# Substitutions at the interface of a nanobody and a mycobacterial glutaredoxin family protein

Target, a glutaredoxin family protein from Mycobacteriaceae: MSVTATVYSKPGCPGCKWTKDLLTAHDVPVTEYDVTADPAAYDRLGAIFHDLRRGAPMSAPVTVLMSEQGVETIFGPVTREHLGPHLRAALAANAA

Starting binder, a nanobody: EVQLVESGGGLVQAGGSLRLSCVASGIILSGRYMAWYRQPPGNERDWVATIWRGSTYYADSVKGRFTVSRDNAKNTLYLQMNSLEPEDTATYYCWDFLTDIWGQGTLVTVSS

A model of the two together, with the target as the first chain:
Amino acid sequence: MSVTATVYSKPGCPGCKWTKDLLTAHDVPVTEYDVTADPAAYDRLGAIFHDLRRGAPMSAPVTVLMSEQGVETIFGPVTREHLGPHLRAALAANAA
Amino acid sequence: EVQLVESGGGLVQAGGSLRLSCVASGIILSGRYMAWYRQPPGNERDWVATIWRGSTYYADSVKGRFTVSRDNAKNTLYLQMNSLEPEDTATYYCWDFLTDIWGQGTLVTVSS
């Protein structure tokens, strides 16, 4: 599978659990960073919001999807609508 | 134990100014991702402003009127509110992203 995900999470975060469960159900490899336990991940999450979401507060989850489609940063729970294009691009790339 | 304590709220006339304070204990505020929220009477909490390291961010409704800052020596977060309008009436809360801890709130009432 050419779709991978990096998830920035916090403990007790329902959207974080939803996101990981959805990605796992589609066999998308997940690298998870708990920002409460990992200071470098906390800093990276801050930089993501500084670069991309200056008009919104920091939140979790934040998911970076990577595929033949490209890189997409998802703020909030990942949905099938977010994931679909990446999965379709991976299938198309494999068929070539 | 992490605690955040807001103060500085009160009654002010439209066009006036207030400075809110949020004093932290149990954490060091320097460099942290912290925010101000407000809850208008009978409504949900709305994001107001964020500070992250040396950068500040504002909701469109307060941009140009409100300024968030922090004093590391006093371990205190501030919200300077200028040109206040009646729609700014709310209980104001400070919040720490990492611990997900809120203060008890301080009431700001802006009369017309």

The site comprised a helical stretch of the target, from Y42 to H50, and loops bearing K10, V35, T36 and residues R54 to A60. The binder's CDR2 lay against the helix, its CDR1 and CDR3 met around target Y42 and M58, and its framework rested on target P57. Numbering is sequential along each chain and follows no antibody scheme.

All structures and binding outcomes here were computed, and none was measured. Each variant was made from, and compared with, the best design so far, called the working design.

## 1. W52Y

The W52Y variant's predicted affinity for the target decreased. In CDR2, W52 had lain against Y42, D43 and G46 of the target helix. Glycine leaves a flat patch on a helix, which a broad indole may cover better than a phenol, but the tyrosine could not be placed reliably. Tryptophan stayed.

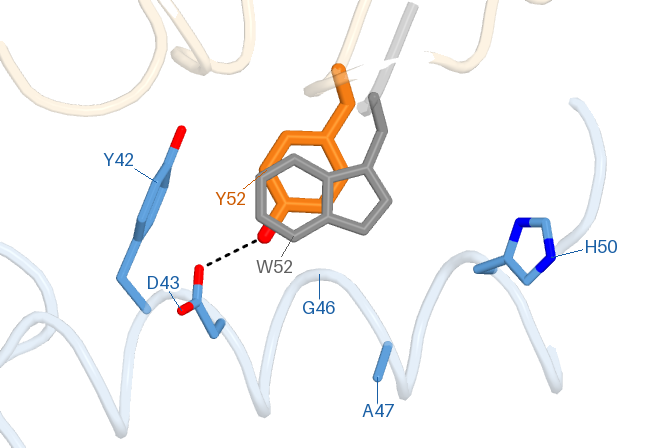
W52Y beside target Y42, D43 and G46, with the old side chain gray, the new one orange and target residues blue. Each close-up shows one of several predicted models, with close polar atoms joined by dashes; some don't hold up in repeat predictions, and the text doesn't count them.

## 2. S55W

For the S55W variant, modelled binding showed a gain over the working design. The CDR2 serine had only grazed target H50, whereas tryptophan packed against it. A large aromatic surface probably covered the histidine ring as serine could not. S55W was carried forward.

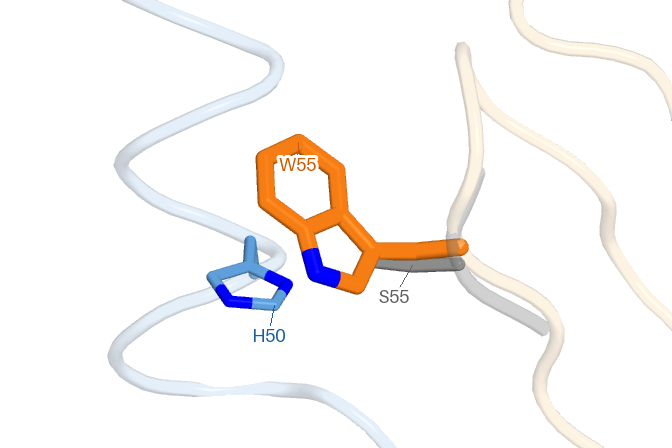
S55W beside target H50.

## 3. Y57R

With Y57R, interaction with the target was predicted to be strongly disfavoured. Y57 of CDR2 had hydrogen-bonded to target H50 and leaned on target R54. Arginine removed the ring and may have brought like charges together, although its position was uncertain. Tyrosine was retained.

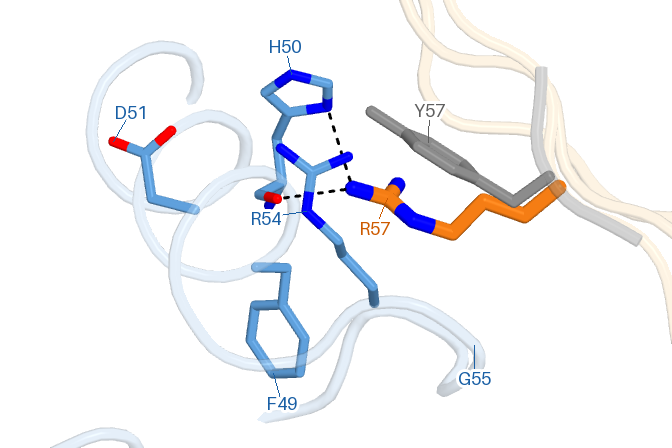
Y57R with target H50, D51 and R54.

## 4. W52H

When introduced into the binder, W52H severely impaired predicted binding. In the working design, W52 covered target D43, G46, A47 and H50, but the histidine variant gave no dependable arrangement. As with tyrosine, a smaller, more polar ring seemed a poor match for this helical face, and it was discarded.

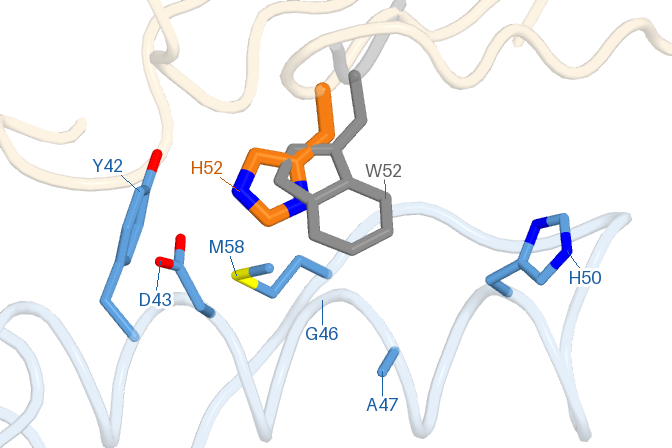
W52H with target D43, G46, A47 and H50.

## 5. R32Y

R32Y left the binder about equally potent in predicted binding. In CDR1, arginine had scarcely reached target Y42. Tyrosine packed against that ring, but binder L98 lost contact with target V35. The changes may have offset each other or mattered little, and R32 stayed.

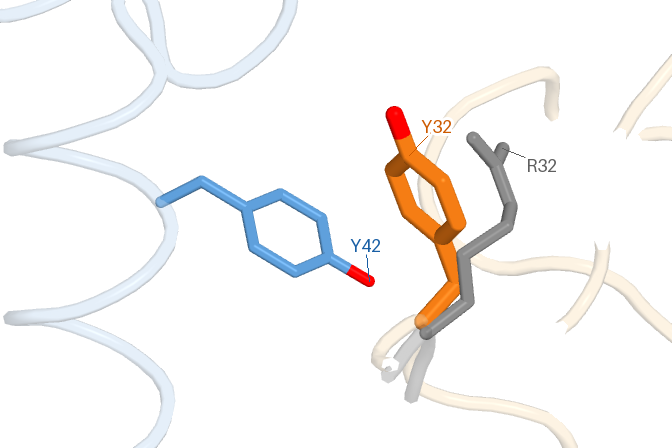
R32Y beside target Y42.

## 6. Y57M

The Y57M variant's computed affinity decreased. Methionine lacks both the hydroxyl and the ring of the tyrosine that had bonded to target H50 and rested on R54. Its placement was unresolved, but a loss with an uncharged replacement suggested that tyrosine itself mattered. The substitution was dropped.

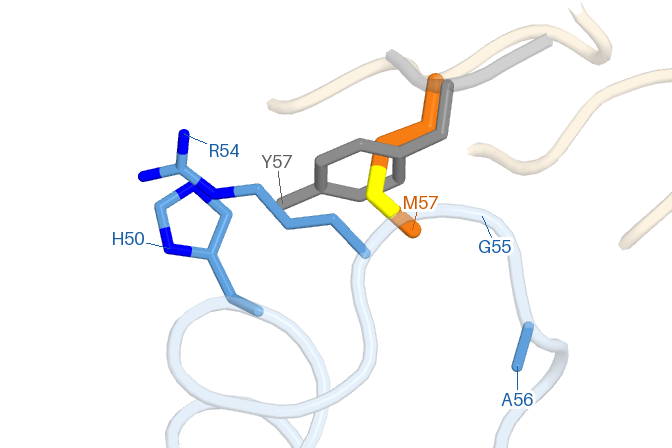
Y57M with target H50, R54, G55 and A56.

## 7. W55N

For W55N, the predicted result was a loss of binding relative to the working design. Asparagine only brushed target H50, much as the original serine had. Both small polar residues thus fared worse than tryptophan, supporting the inference that covering H50 helped. W55 was kept.

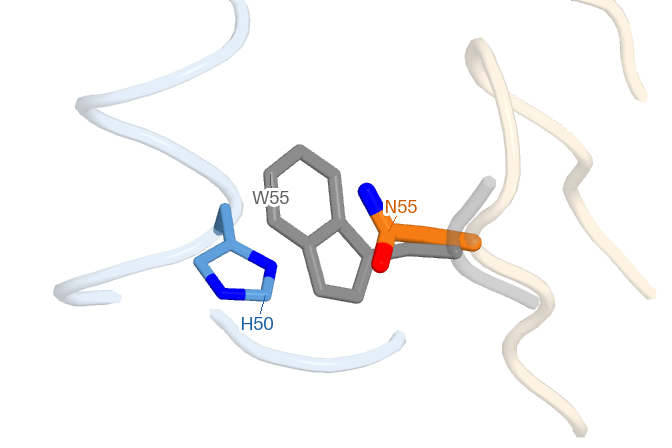
W55N beside target H50.

## 8. R32F

With R32F, the modelled interaction was essentially unaffected. Phenylalanine behaved like tyrosine, making fuller contact with target Y42 than arginine had, while binder L98 parted from target V35. A ring at this position offered no net benefit with or without a hydroxyl, and the working design stood.

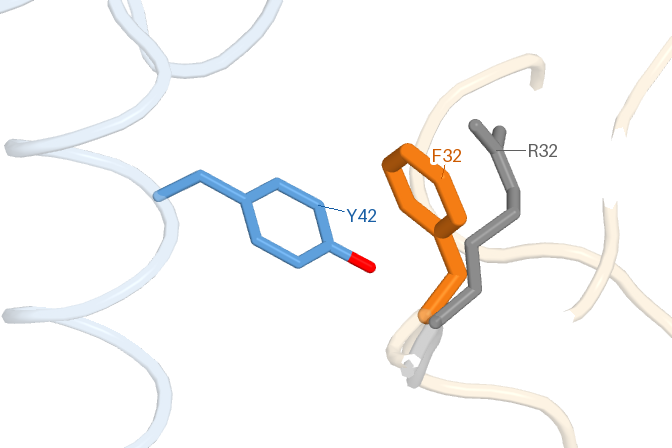
R32F beside target Y42.

## 9. R53K

Introducing R53K improved predicted binding. Both arginine and lysine at this CDR2 position formed a salt bridge with target D43, so the contacts did not explain the gain. Lysine's compact charged group may simply have fitted more easily beside the helix. R53K joined the working design.

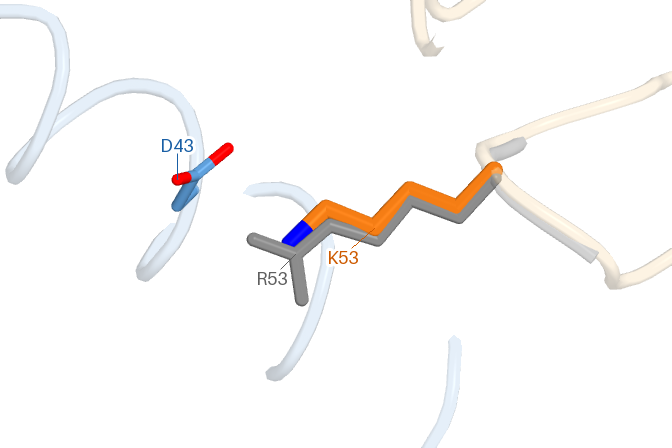
R53K beside target D43.

## 10. F97Y

F97Y was predicted to render the binder less potent at binding the target. In CDR3, F97 packed among target K10, Y42, L45, M58 and S59, and its backbone hydrogen-bonded to K10. Tyrosine preserved these contacts and added a hydrogen bond to the backbone of target S59, while binder Y57 gained contact with target G55. Crowding or desolvating the hydroxyl may have cost more than the bond returned. F97 stayed.

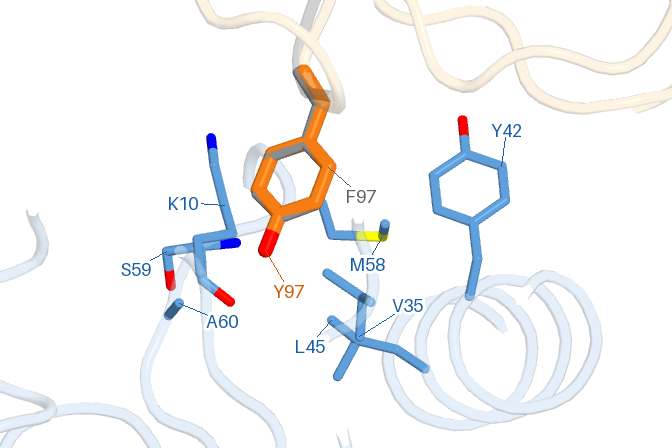
F97Y among target K10, Y42, L45, M58 and S59.

## 11. F97S

The F97S variant's predicted affinity was roughly maintained. Serine kept the backbone bond to target K10 and the contact with M58, gave up the remaining packing, and hydrogen-bonded to target Y42. Binder Y33 switched its hydrogen bond from the backbone of target M58 to that of G55, and gained packing against target G46 and G55. Binder W47 and L98 lost target G55 and V35, respectively. The new contacts may have compensated for the missing ring, but F97S was not adopted.

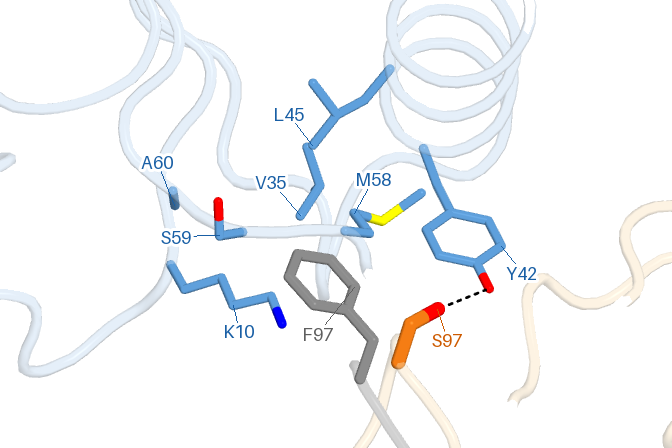
F97S among target K10, Y42, L45 and M58.

## 12. R32T

For R32T, computed binding fell below that of the working design. Threonine, like arginine, hardly touched target Y42. Binder L98 lost target V35, but it had also done so in the neutral aromatic variants, so the contacts left this decline unexplained. R32 was retained.

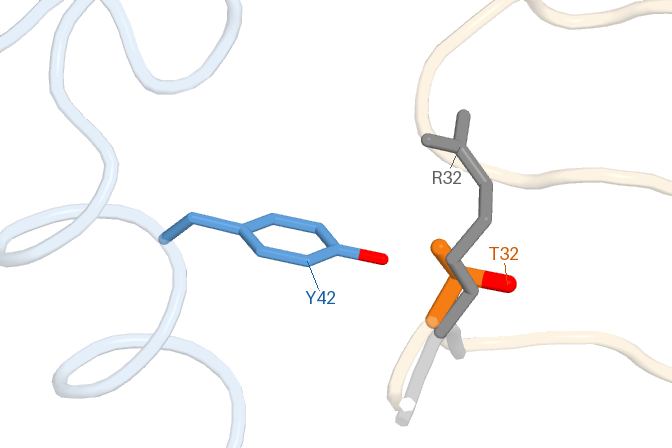
R32T beside target Y42.

## 13. Y33I

With Y33I, interaction with the target was predicted to be strongly favoured. At this CDR1 position, isoleucine kept the backbone hydrogen bond to target Y42 and the packing against Y42 and M58. It gave up tyrosine's contact with target P57 and its bond to the M58 backbone. Elsewhere, binder W47 gained target A56, binder F97 gained target A60, and binder Y37 lost target P57.

A compact hydrophobic side chain may have let the target loop settle more comfortably against the binder, outweighing the lost hydrogen bond. Y33I was carried forward.

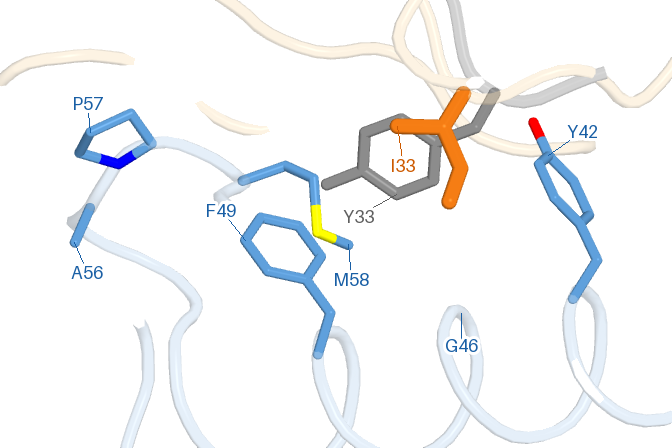
Y33I with target Y42, P57 and M58.

## 14. R32Q

When introduced, R32Q had no appreciable effect on predicted binding. Glutamine lay against target Y42, which arginine had only skimmed. As with the aromatic replacements, closer contact brought no evident reward, and arginine remained.

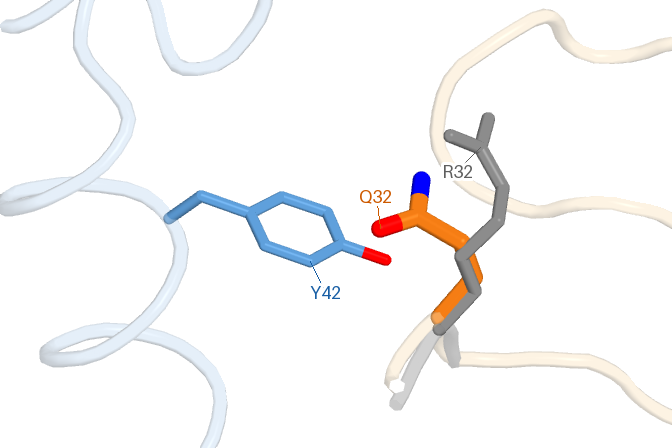
R32Q beside target Y42.

## 15. D100I

D100I rendered the binder far less potent in modelled binding. D100 of CDR3 had formed a salt bridge with target K10, which isoleucine scarcely reached. Binder T50 and Y57 gained contact with target M58, binder W52 exchanged target H50 for D43, and binder F97 lost target A60. Removing the lysine's charge partner was the likeliest cause of the decline, and D100 was kept.

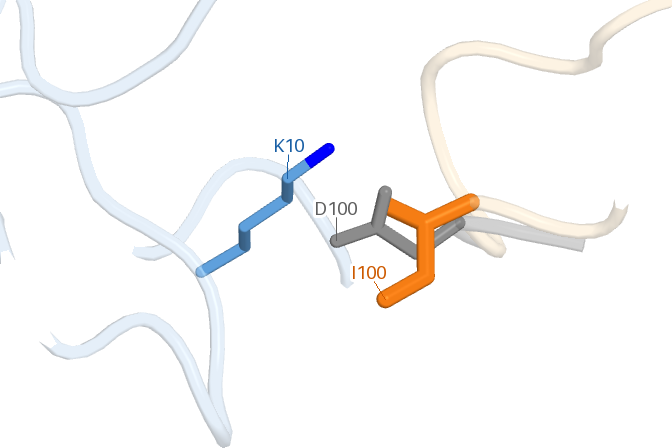
D100I beside target K10.

## 16. L98T

The L98T variant's expected affinity was about unchanged. The CDR3 leucine had contacted target V35, T36 and Y42. Threonine kept T36 and hydrogen-bonded to Y42, while binder W52 gained target D43. A polar contact apparently could replace hydrophobic packing here, but without an advantage it was not taken up.

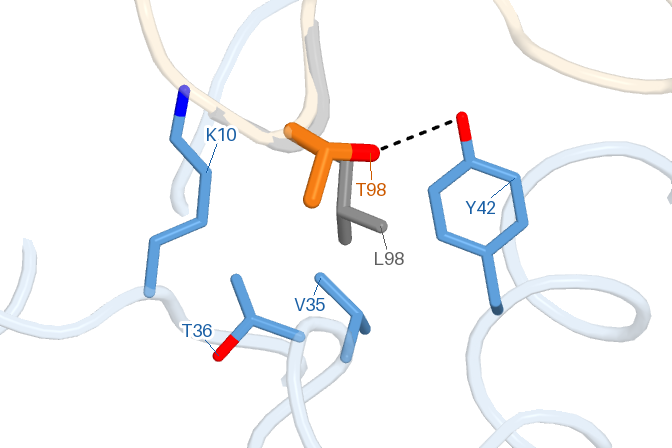
L98T with target V35, T36 and Y42.

## 17. T50W/F97W

For T50W/F97W, the predicted result was a large loss of binding. In CDR2, T50 had touched target F49, whereas W50 packed against F49, H50 and M58 and hydrogen-bonded to the backbone of target R53. Binder W97 kept most of phenylalanine's contacts, added target V35 and F49, and replaced packing on target S59 with a bond to its backbone. Binder I33 also reached target F49.

The bulky indoles may have overfilled the space around target M58 despite the added contacts. Neither substitution could be blamed alone, and both were discarded.

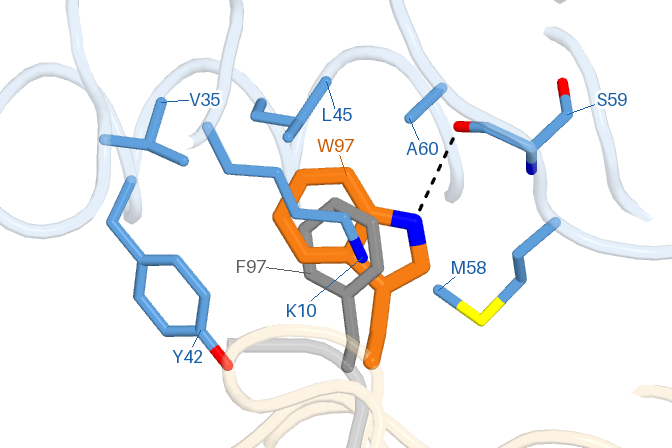
F97W among target K10, V35, Y42, L45 and M58.

## 18. W95F/L98K

With W95F/L98K, the modelled interaction was favoured. In CDR3, W95 had grazed target M58, and F95 made no persistent target contact. Binder K98 kept leucine's packing against target T36 and Y42, presumably through its methylene chain, but lost V35. Binder T50 and W52 gained target M58, W52 exchanged target H50 for D43, and binder F97 lost target A60.

The benefit may have come indirectly from this repacking, and it could not be assigned to either substitution. Both were carried forward.

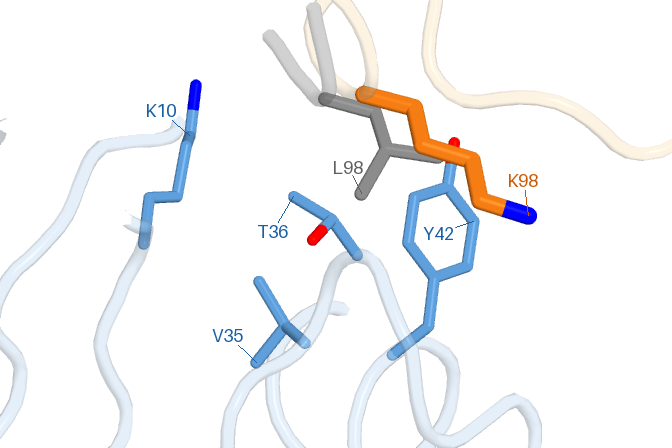
L98K with target V35, T36 and Y42.

## 19. Y57M

Introduced into this later working design, Y57M severely impaired predicted binding. Y57 had hydrogen-bonded to target H50 and packed against H50, R54 and M58, whereas methionine merely brushed target A56. Binder W52 also lost target M58, and binder F97 lost target Y42. The penalty exceeded that of the earlier Y57M variant, perhaps because the tyrosine now supported more of the interface. Y57 stayed.

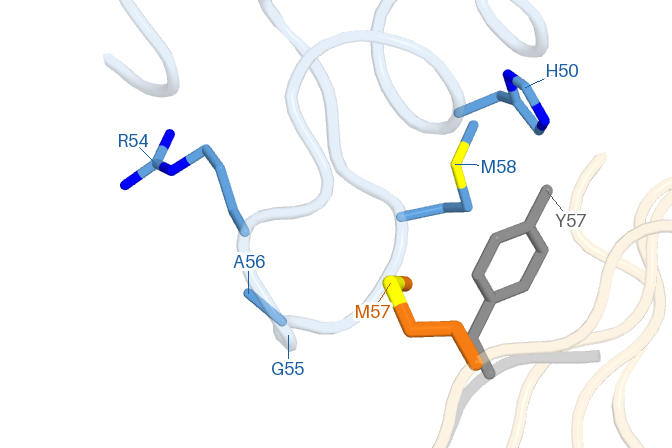
Y57M with target H50, R54, A56 and M58.

## The final design and what the target favours

The best design carried Y33I/R53K/S55W/W95F/L98K. Its interface was modelled with confidence, and it was predicted to bind far better than the starting nanobody.

Final sequence: EVQLVESGGGLVQAGGSLRLSCVASGIILSGRIMAWYRQPPGNERDWVATIWKGWTYYADSVKGRFTVSRDNAKNTLYLQMNSLEPEDTATYYCFDFKTDIWGQGTLVTVSS

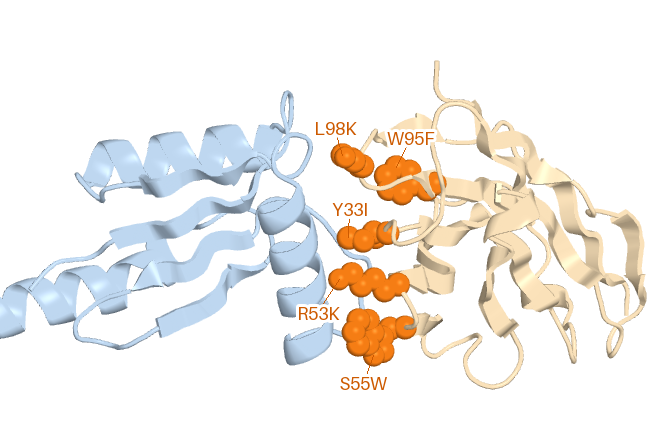
The final complex, with the target pale blue, the binder pale orange and side chains that differ from the start shown as orange spheres.

Along the target helix, the predictions favoured aromatic residues in CDR2: W52 over target G46 and A47, W55 against target H50, and Y57 hydrogen-bonded to that histidine. They also favoured complementary charges, with binder K53 facing target D43 and binder D100 facing target K10. Against target Y42 and M58, compact hydrophobic isoleucine did much better than tyrosine at binder position 33. Binder F97 packed on the same residues, although serine was tolerated there, and framework W47 covered the target loop from G55 to P57.

Binder position 98 accepted threonine, and lysine there was favoured in combination with F95. Position 32 accepted arginine, glutamine, phenylalanine or tyrosine about equally, but fared worse with threonine. The predictions argued against smaller rings at 52, small polar residues at 55, non-aromatic replacements at 57, a hydrophobic replacement for D100, tyrosine at 97, and paired tryptophans at 50 and 97.